Designing a minibinder against Immunity protein 42

The target was Immunity protein 42 from Bacillales, in a sequence that may represent one domain of the protein. The site combined an exposed strand edge, a neighbouring strand and surrounding loops, with lysines lying among hydrophobic side chains. Every structure and outcome described here reflects how a predictive model saw the interface, and none was measured in a laboratory.

Target sequence: METGKLIIWEPLKENPFDRFKVQMNLVSLQYDGEDFVLIFTAFNSEEKFKFIYKQYDFSFYAIRHFRILKEWTRGDIEFLIGKLREERDSAGLQKFPYDPTFYKIENSSFKSWYKNIDLSLPTSEDSQLEHHLYIASDYFIDVLSENQPIICIDHTNR

Starting binder, 78 residues: MSVELEDDGDTVKVYYTDRDGDTHTLVVAGSEVLNLADDEIFRFGREVPEEVADEDDLDEAAELFEEAARELKAANAQ

Backbone model:
Amino acid sequence: METGKLIIWEPLKENPFDRFKVQMNLVSLQYDGEDFVLIFTAFNSEEKFKFIYKQYDFSFYAIRHFRILKEWTRGDIEFLIGKLREERDSAGLQKFPYDPTFYKIENSSFKSWYKNIDLSLPTSEDSQLEHHLYIASDYFIDVLSENQPIICIDHTNR
Amino acid sequence: MSVELEDDGDTVKVYYTDRDGDTHTLVVAGSEVLNLADDEIFRFGREVPEEVADEDDLDEAAELFEEAARELKAANAQ
């Protein structure tokens, strides 16, 4: 059960789609033991958003771990979304017409669990391991990574 | 072909225009470009263009990516 705090992640600040008005669909998840790649499309769009975690060094993996689950199994995330909405309402912020797709999780219980089983990770607070959460239409994807993804926006307009 | 970088502070936007005139946009963490040592810039030129450039163009794209990164680092150092 995830118990961390959702932080909205805005990697696409100048995205032509308003990030608060669009929930994306997962097109593919690819992991061949080297790069880890997520491809999304915005609703009613052929524009693809590709999130690439590169393998920096062949001695390390591109990501430490990931999890993909159907949305109806993630009642824990739905609860945290509710808390985020309450915090935003209390701060007088604009309501979301659609829940955002991209998050980071502070004080992630998923990250804490992984750090307890992977003895190769440093135990210090200086660890660069982050929990990235992707809320797509039918799937919730959790990624544990020490690196930020490269984000490729594929435009097909000529 | 051309490459243009735009420094947004926390991120760097990469605009790659291929031989067909199509523009590809990537966003990378600013630290992945601005903090690379001079002898590490070739990694940016090897890793990033693989995601957007055709295989036949990779060597030329890599050179453009490296030169653009050097120019951005030089501009930010002043």
């Amino acid at each position: 059960m995830e118990t961390g705090k959702l932080i909205i992640w805005e990697p696409l600040k100048e995205n032509p789609f308003d990030r608060f008005k669009v929930q994306m669909n997962l097109v593919s998840l690819q992991y061949d033991g080297e790069d880890f790649v997520l491809i999304f499309t915005a609703f009613n769009s052929e524009e693809k958003f590709k999130f690439i975690y590169k393998q920096y060094d062949f001695s390390f993996y591109a990501i430490r771990h990931f999890r993909i689950l159907k949305e109806w199994t993630r009642g824990d995330i739905e609860f945290l979304i509710g808390k985020l909405r309450e915090e935003r309402d209390s701060a007088g912020l604009q309501k979301f017409p659609y829940d955002p797709t991209f998050y980071k999780i502070e004080n992630s219980s998923f990250k804490s669990w992984y750090k307890n089983i992977d003895l190769s990770l440093p135990t210090s607070e200086d660890s660069q391991l982050e929990h990235h959460l992707y809320i797509a239409s039918d799937y919730f994807i959790d990624v544990l990574s020490e690196n930020q993804p490269i984000i490729c926006i594929d435009h097909t307009n000529r | 072909m051309s490459v243009e970088l735009e420094d947004d502070g926390d991120t760097v936007k990469v605009y790659y225009t291929d031989r067909d005139g199509d523009t590809h946009t990537l966003v990378v963490a600013g630290s992945e470009v601005l903090n690379l040592a001079d002898d590490e810039i070739f990694r940016f030129g090897r890793e990033v263009p693989e995601e957007v450039a055709d295989e036949d163009d990779l060597d030329e794209a890599a050179e453009l990516f490296e030169e653009a990164a050097r120019e951005l680092k030089a501009a930010n150092a002043q």

In the starting model, the binder's third strand paired with the target's strand edge, the backbones of binder T25 and V27 hydrogen bonding to target I153 and I151. Binder L26 rested against target C152, and binder A29 against target Q148. From the binder's second helix, R43 touched target Y56, while E50 and E51 formed salt bridges with target K54. All swaps were made in the binder, each variant being built on the running best and compared with it.

The first variant combined L26I, V27Q, E32Q and P49L, and was predicted to be tolerated, with no real change. On the third strand, binder I26 touched target I150 as well as C152, and binder Q27 kept its strand pairing while reaching target L12 and the backbone of target K13. Binder Q32 only grazed the target, and L49 had no lasting contact. The added contacts brought no net gain, so the starting design stayed.

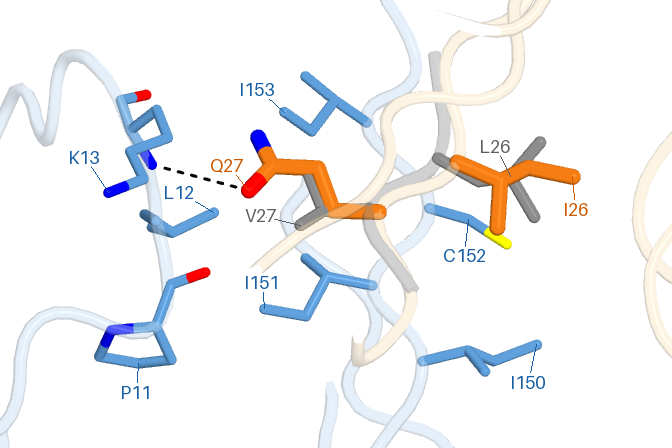
The V27Q and L26I swaps near target L12, K13 and I150 to I153, with old side chains in gray, new ones in orange and target residues in blue. Only one of the repeated predictions is pictured each time, with dashes for its possible hydrogen bonds; a bond that most other predictions lack is treated as absent in the text.

V27F alone came out level in the prediction and was set aside. The binder's phenylalanine preserved the backbone bond to target I151 and added packing against target L12, I151 and I153. There was evidently room for a ring, but no clear reward.

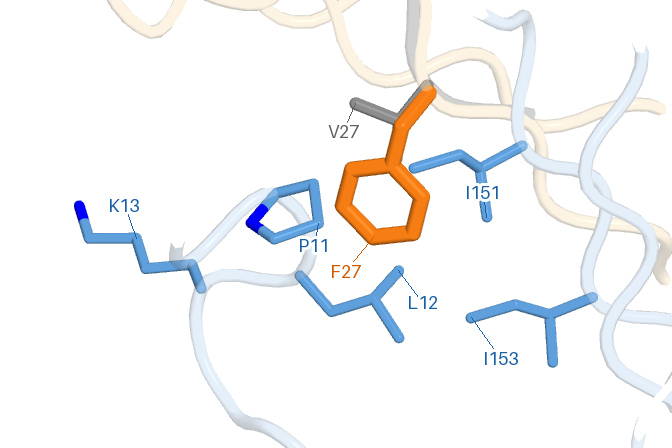
The V27F swap with target L12, I151 and I153.

T11I outperformed the starting design in silico. Threonine at this position on the binder's second strand had made no stable contact, whereas isoleucine lay against target P11 and K13. A proline ring and the hydrocarbon stem of a lysine both offer nonpolar surface, which probably suited the greasier side chain. This variant became the running best.

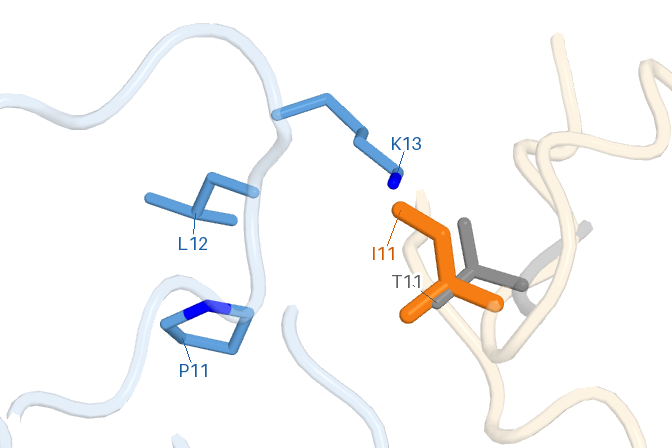
The T11I swap beside target P11, L12 and K13.

E47A came out behind in the prediction and was not kept. In the binder's second helix, alanine still touched target K54 and Y56, but it could not replace the glutamate's salt bridge to K54. Losing that charge pair was the likely cost.

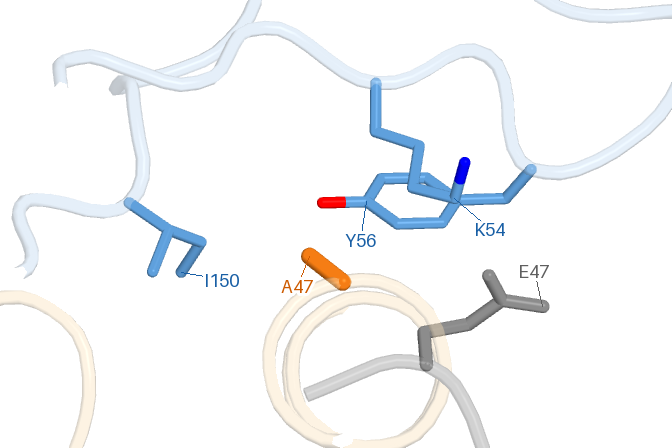
The E47A swap near target K54, Y56 and I150.

Pairing E32Q with E47A was predicted to boost binding. In the binder's first helix, E32 had only brushed target Y56, but Q32 packed against target Q148 and hydrogen bonded to its backbone. Binder A47 again lacked the salt bridge. Since E47A alone had done harm, the comparison pointed to the glutamine, whose amide can donate a hydrogen bond where a carboxylate cannot. Both swaps were carried forward.

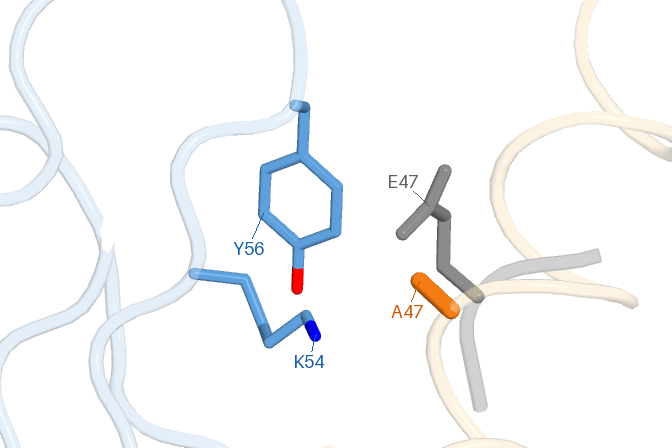
The E47A swap with target K54 and Y56.

L26K with E51R underperformed severely in silico, and the binder could no longer be placed reliably. Binder L26 had lain against target I150 and C152, an unwelcoming surface for a charge. Binder E51 had paired with target K54, which arginine would be expected to repel despite the nearby target D35. Either swap could have been responsible, and both were discarded.

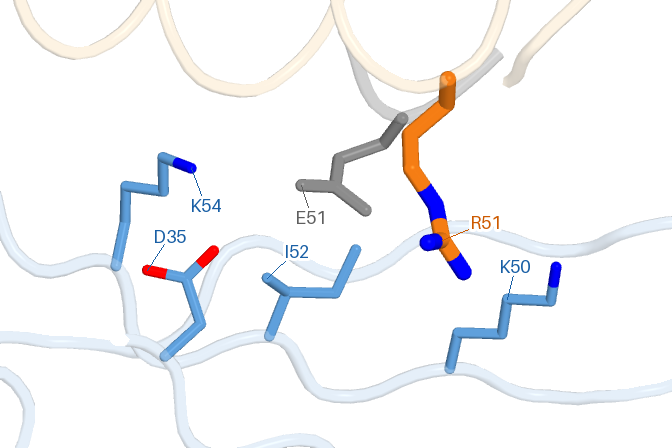
The E51R swap with target D35, K50, I52 and K54.

I11D with D22Q was predicted to diminish binding and was dropped. Binder D11 touched target L12 in place of K13, while binder Q22, like the aspartate before it, only skimmed the end of the target chain. The pose shifted and the strand pairing slipped, with binder V27 now bonding to target I153. Losing the nonpolar contact at binder position 11 may have contributed.

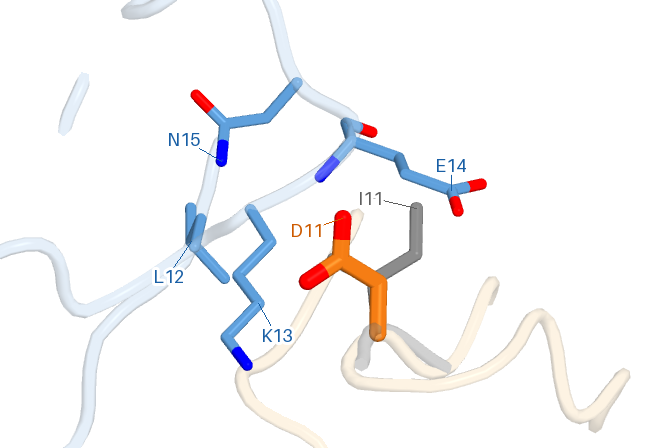
The I11D swap near target L12, K13 and E14, with the old binder laid onto the new pose.

A variant carrying I11W, K13H, V27I and E51K came out far behind in the prediction. Binder W11 met target P11, binder H13 met target K13, and binder I27 packed against target L12 and I151. Binder K51, however, lost the glutamate's contacts with target I52 and K54, and in the shifted pose binder E50 also lost its salt bridge. Charge reversal was a plausible culprit, though not an isolated one. None of these swaps was kept.

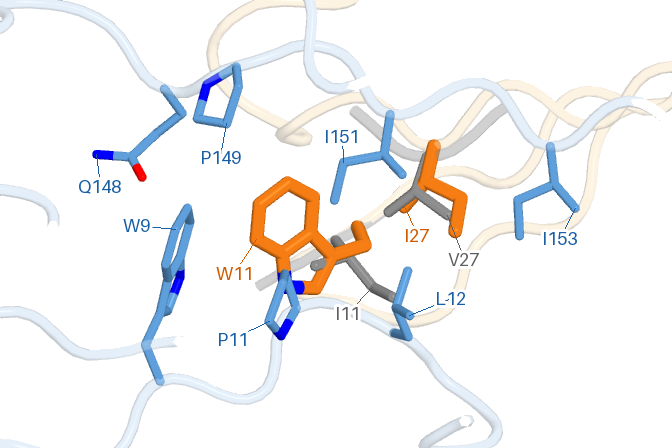
The V27I and I11W swaps near target P11, L12 and I151.

V27I with P49L outperformed the running best by a wide margin in silico. Binder I27 made the same contacts as valine, with target L12 and the backbone of I151, and binder L49 stayed clear of the target, so local contacts did not explain the gain. Elsewhere, binder E40 and F44 met target F58, and binder E51 gained a salt bridge to target K50, although binder Q32 lost its backbone bond. Removing a helix proline may have helped seat the second helix, but P49L had also been in the neutral first variant. The pair entered the running best with the credit undivided.

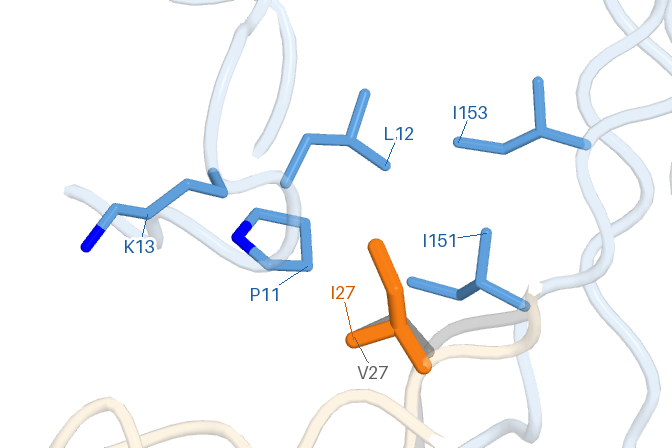
The V27I swap with target L12, I151 and I153.

A29R was predicted to be highly damaging and was rejected. At this third-strand position, the binder's arginine still touched target Q148 but brought a positive charge close to target K104. Binder R43 and F44 also lost contact with target F58. Repulsion, perhaps compounded by bulk, appeared to disturb the interface well beyond the swap.

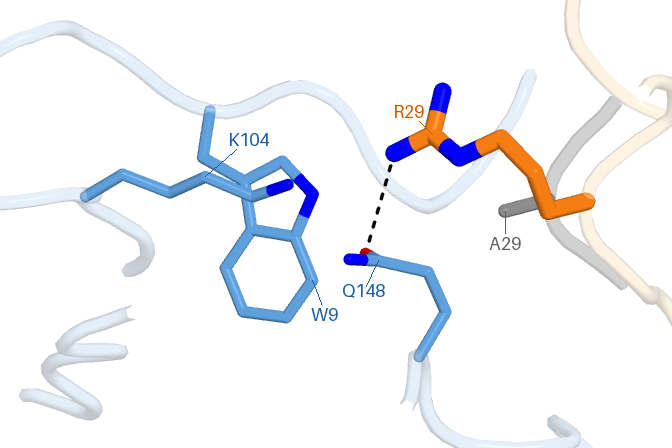
The A29R swap with target W9, K104 and Q148.

E50Q made no appreciable difference in the prediction. The binder's salt bridge to target K54 became a hydrogen bond, suggesting that a neutral polar partner of the same length was sufficient here. The running best retained glutamate.

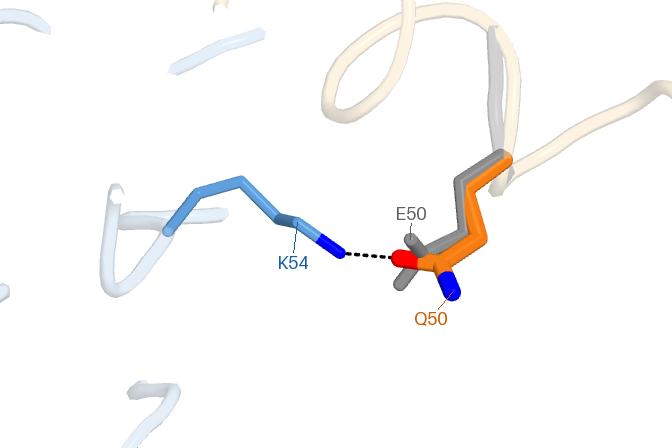
The E50Q swap beside target K54.

S31G with F44Y underperformed badly in silico and was abandoned. Neither serine nor glycine at binder position 31 held a contact, but the pose shifted. Binder position 44 moved from target Y56 and F58 to I150, and binder I27 lost its backbone bond to target I151. Glycine might have loosened the first helix, although this variant alone could not separate the swaps.

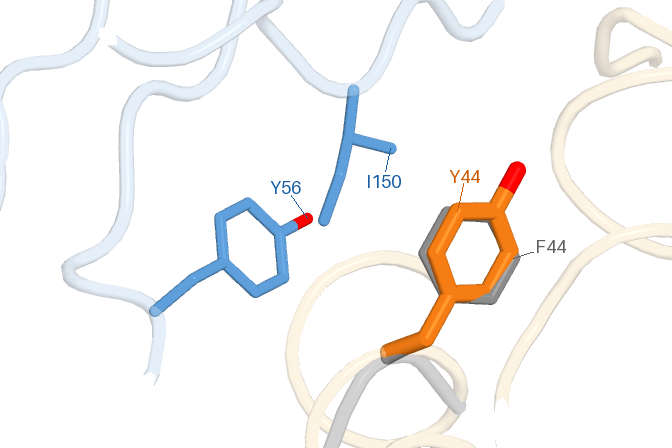
The F44Y swap near target Y56 and I150, with the old binder laid onto the new pose.

Together, I11K, L26H, R43K and E50H were predicted to diminish binding sharply, leaving no dependable pose. They altered binder residues that had packed against target K13 and C152 and formed salt bridges with target D57 and K54. No single cause could be assigned, though the pose had also been lost when binder L26 was previously made polar. The running best stood.

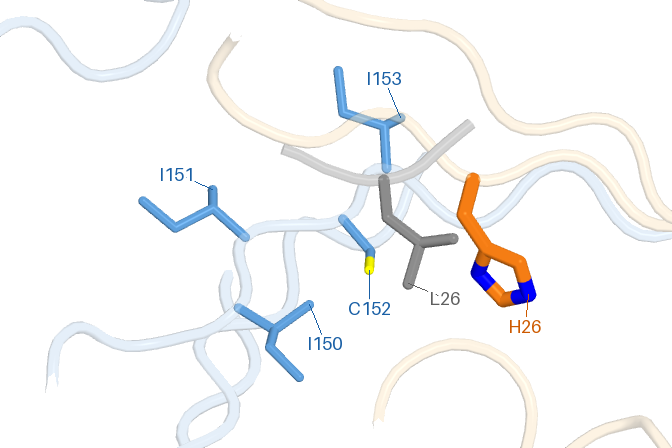
The L26H swap with target I150 to I153.

F44Y on its own performed on a par with the running best in silico and was not adopted. The binder's tyrosine packed against target Y56 and F58 as phenylalanine had, and binder Q32 regained its hold on target Q148. The earlier setback with S31G therefore seemed to depend on the glycine, alone or in combination.

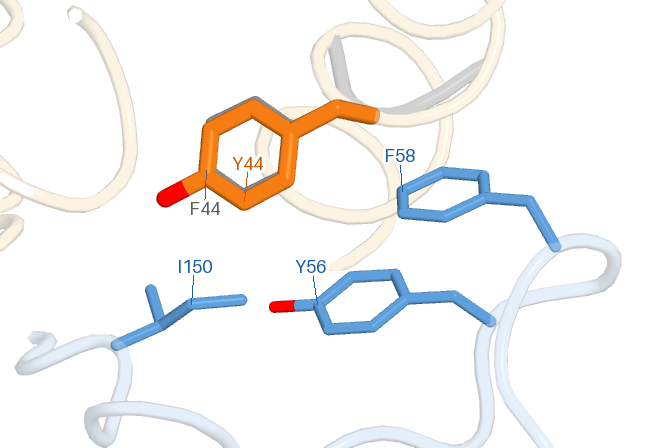
The F44Y swap with target Y56, F58 and I150.

D8L with F44Y was predicted to be tolerated, without advantage. In a binder loop, L8 gave up the aspartate's salt bridge to target K13 but still packed against it and formed a hydrogen bond through the backbone. Binder Y44 kept its aromatic neighbours. The exchange appeared roughly even, and the running best was unchanged.

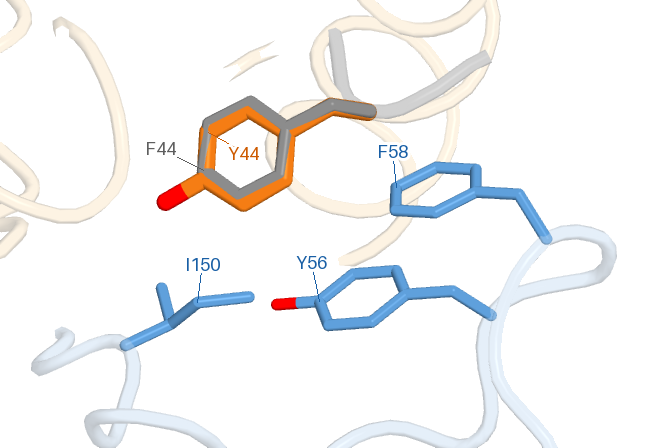
The F44Y swap among target Y56, F58 and I150.

The combination of D8L, K13R, G30L and F44Y came out ahead in the prediction. Binder L8 and Y44 still engaged target K13 and the Y56 and F58 rings, respectively. Binder R13 hydrogen bonded to the backbone of target K13, a residue the old lysine had merely touched. Binder L30 made no steady contact, but replacing glycine may have firmed the first helix, where Q32 now bonded to target N147. Comparison with the preceding variant implicated K13R, G30L or both. All four swaps were carried forward.

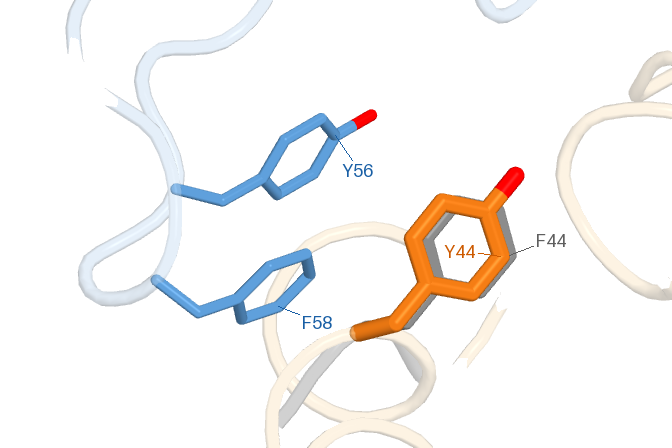
The F44Y swap against target Y56 and F58.

L26V, I27T, A47M and E51F together were predicted to be very damaging and were discarded. The binder took a different pose, in which V26 still touched target C152 but T27 bonded to target I153 and H155 in place of I151. Binder M47 left target Y56 and reached K50 and I52. Binder F51 touched target I39 and K50 but could not form the glutamate's salt bridges. These new contacts apparently did not compensate for the lost strand register and charge pairing.

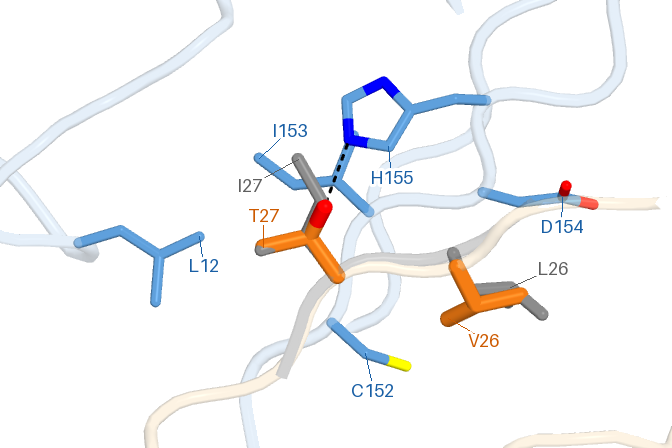
The I27T and L26V swaps near target C152, I153 and H155, with the old binder laid onto the new pose.

Y44H fell far behind in the prediction and was not retained. The binder's histidine touched target Y56 but not F58. Binder L36 also lost target F58, and binder Q32 lost target N147. Because phenylalanine and tyrosine had both served here, the smaller, more polar ring was probably inadequate to span this aromatic patch.

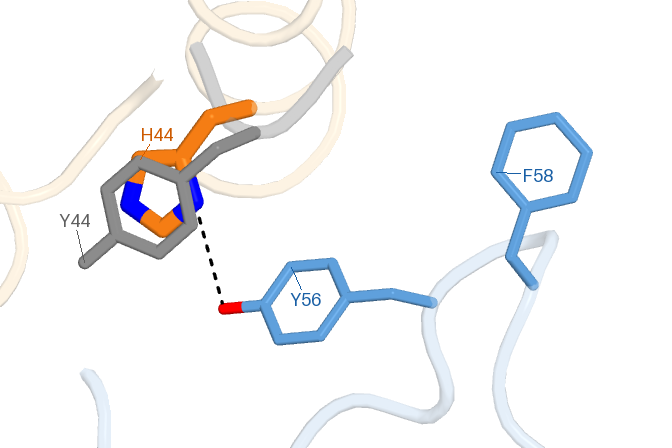
The Y44H swap with target Y56 and F58.

A variant with I11K, S31D, A47E and E50N greatly underperformed in silico. Binder K11 kept target P11 and bonded to the backbone of target E10, but left target K13. Binder D31 lost a faint contact with target Q148, and neighbouring Q32 lost its hydrogen bonds. Binder E47 returned without its former salt bridge, while N50, shorter than the tolerated glutamine, no longer reached target K54. The losses could not be apportioned, and the running best stayed.

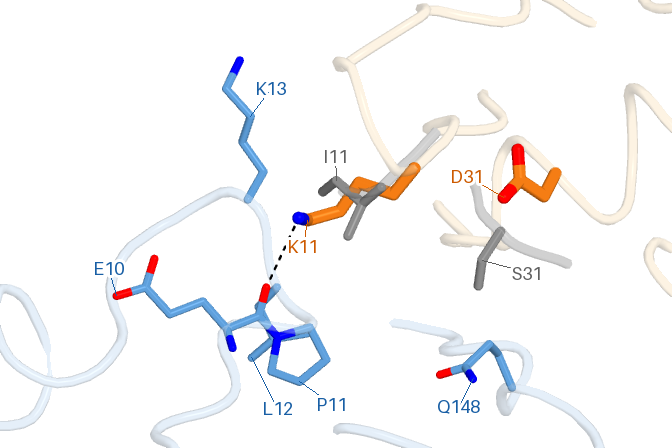
The I11K and S31D swaps near target E10, P11, K13 and Q148.

The best design overall thus carried D8L, T11I, K13R, V27I, G30L, E32Q, F44Y, E47A and P49L. It far outperformed the start in silico, with a confidently predicted interface.

Final binder: MSVELEDLGDIVRVYYTDRDGDTHTLIVALSQVLNLADDEIFRYGRAVLEEVADEDDLDEAAELFEEAARELKAANAQ

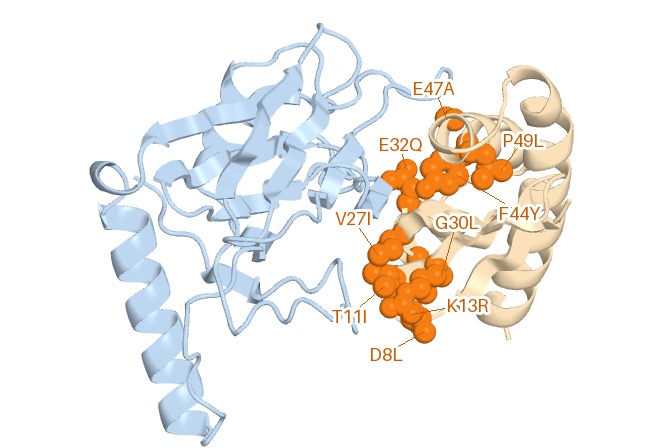
The whole final complex, with the target in pale blue, the binder in pale orange and side chains that differ from the start as orange spheres.

For this target, the predictions favored a binder strand paired with target I151, with leucine at binder position 26 against target C152, a hydrophobic residue at 27 and a small one at 29. They favored isoleucine at binder position 11 against target P11 and K13, and glutamine at 32 for target N147 and Q148. Along the second helix, the preferred arrangement had binder R43 beside target D57, phenylalanine or tyrosine at 44 across target Y56 and F58, glutamate or glutamine at 50 for target K54, and glutamate at 51 between target K50 and K54. Leucines replacing binder G30 and P49 accompanied gains, though neither was tested alone. The clearest swaps to avoid were arginine at binder position 29 and histidine at 44. With less certainty, since they came in combinations, the predictions also disfavored charges at binder position 11, polar residues at 26, glycine at 31 and loss of the acid at 51.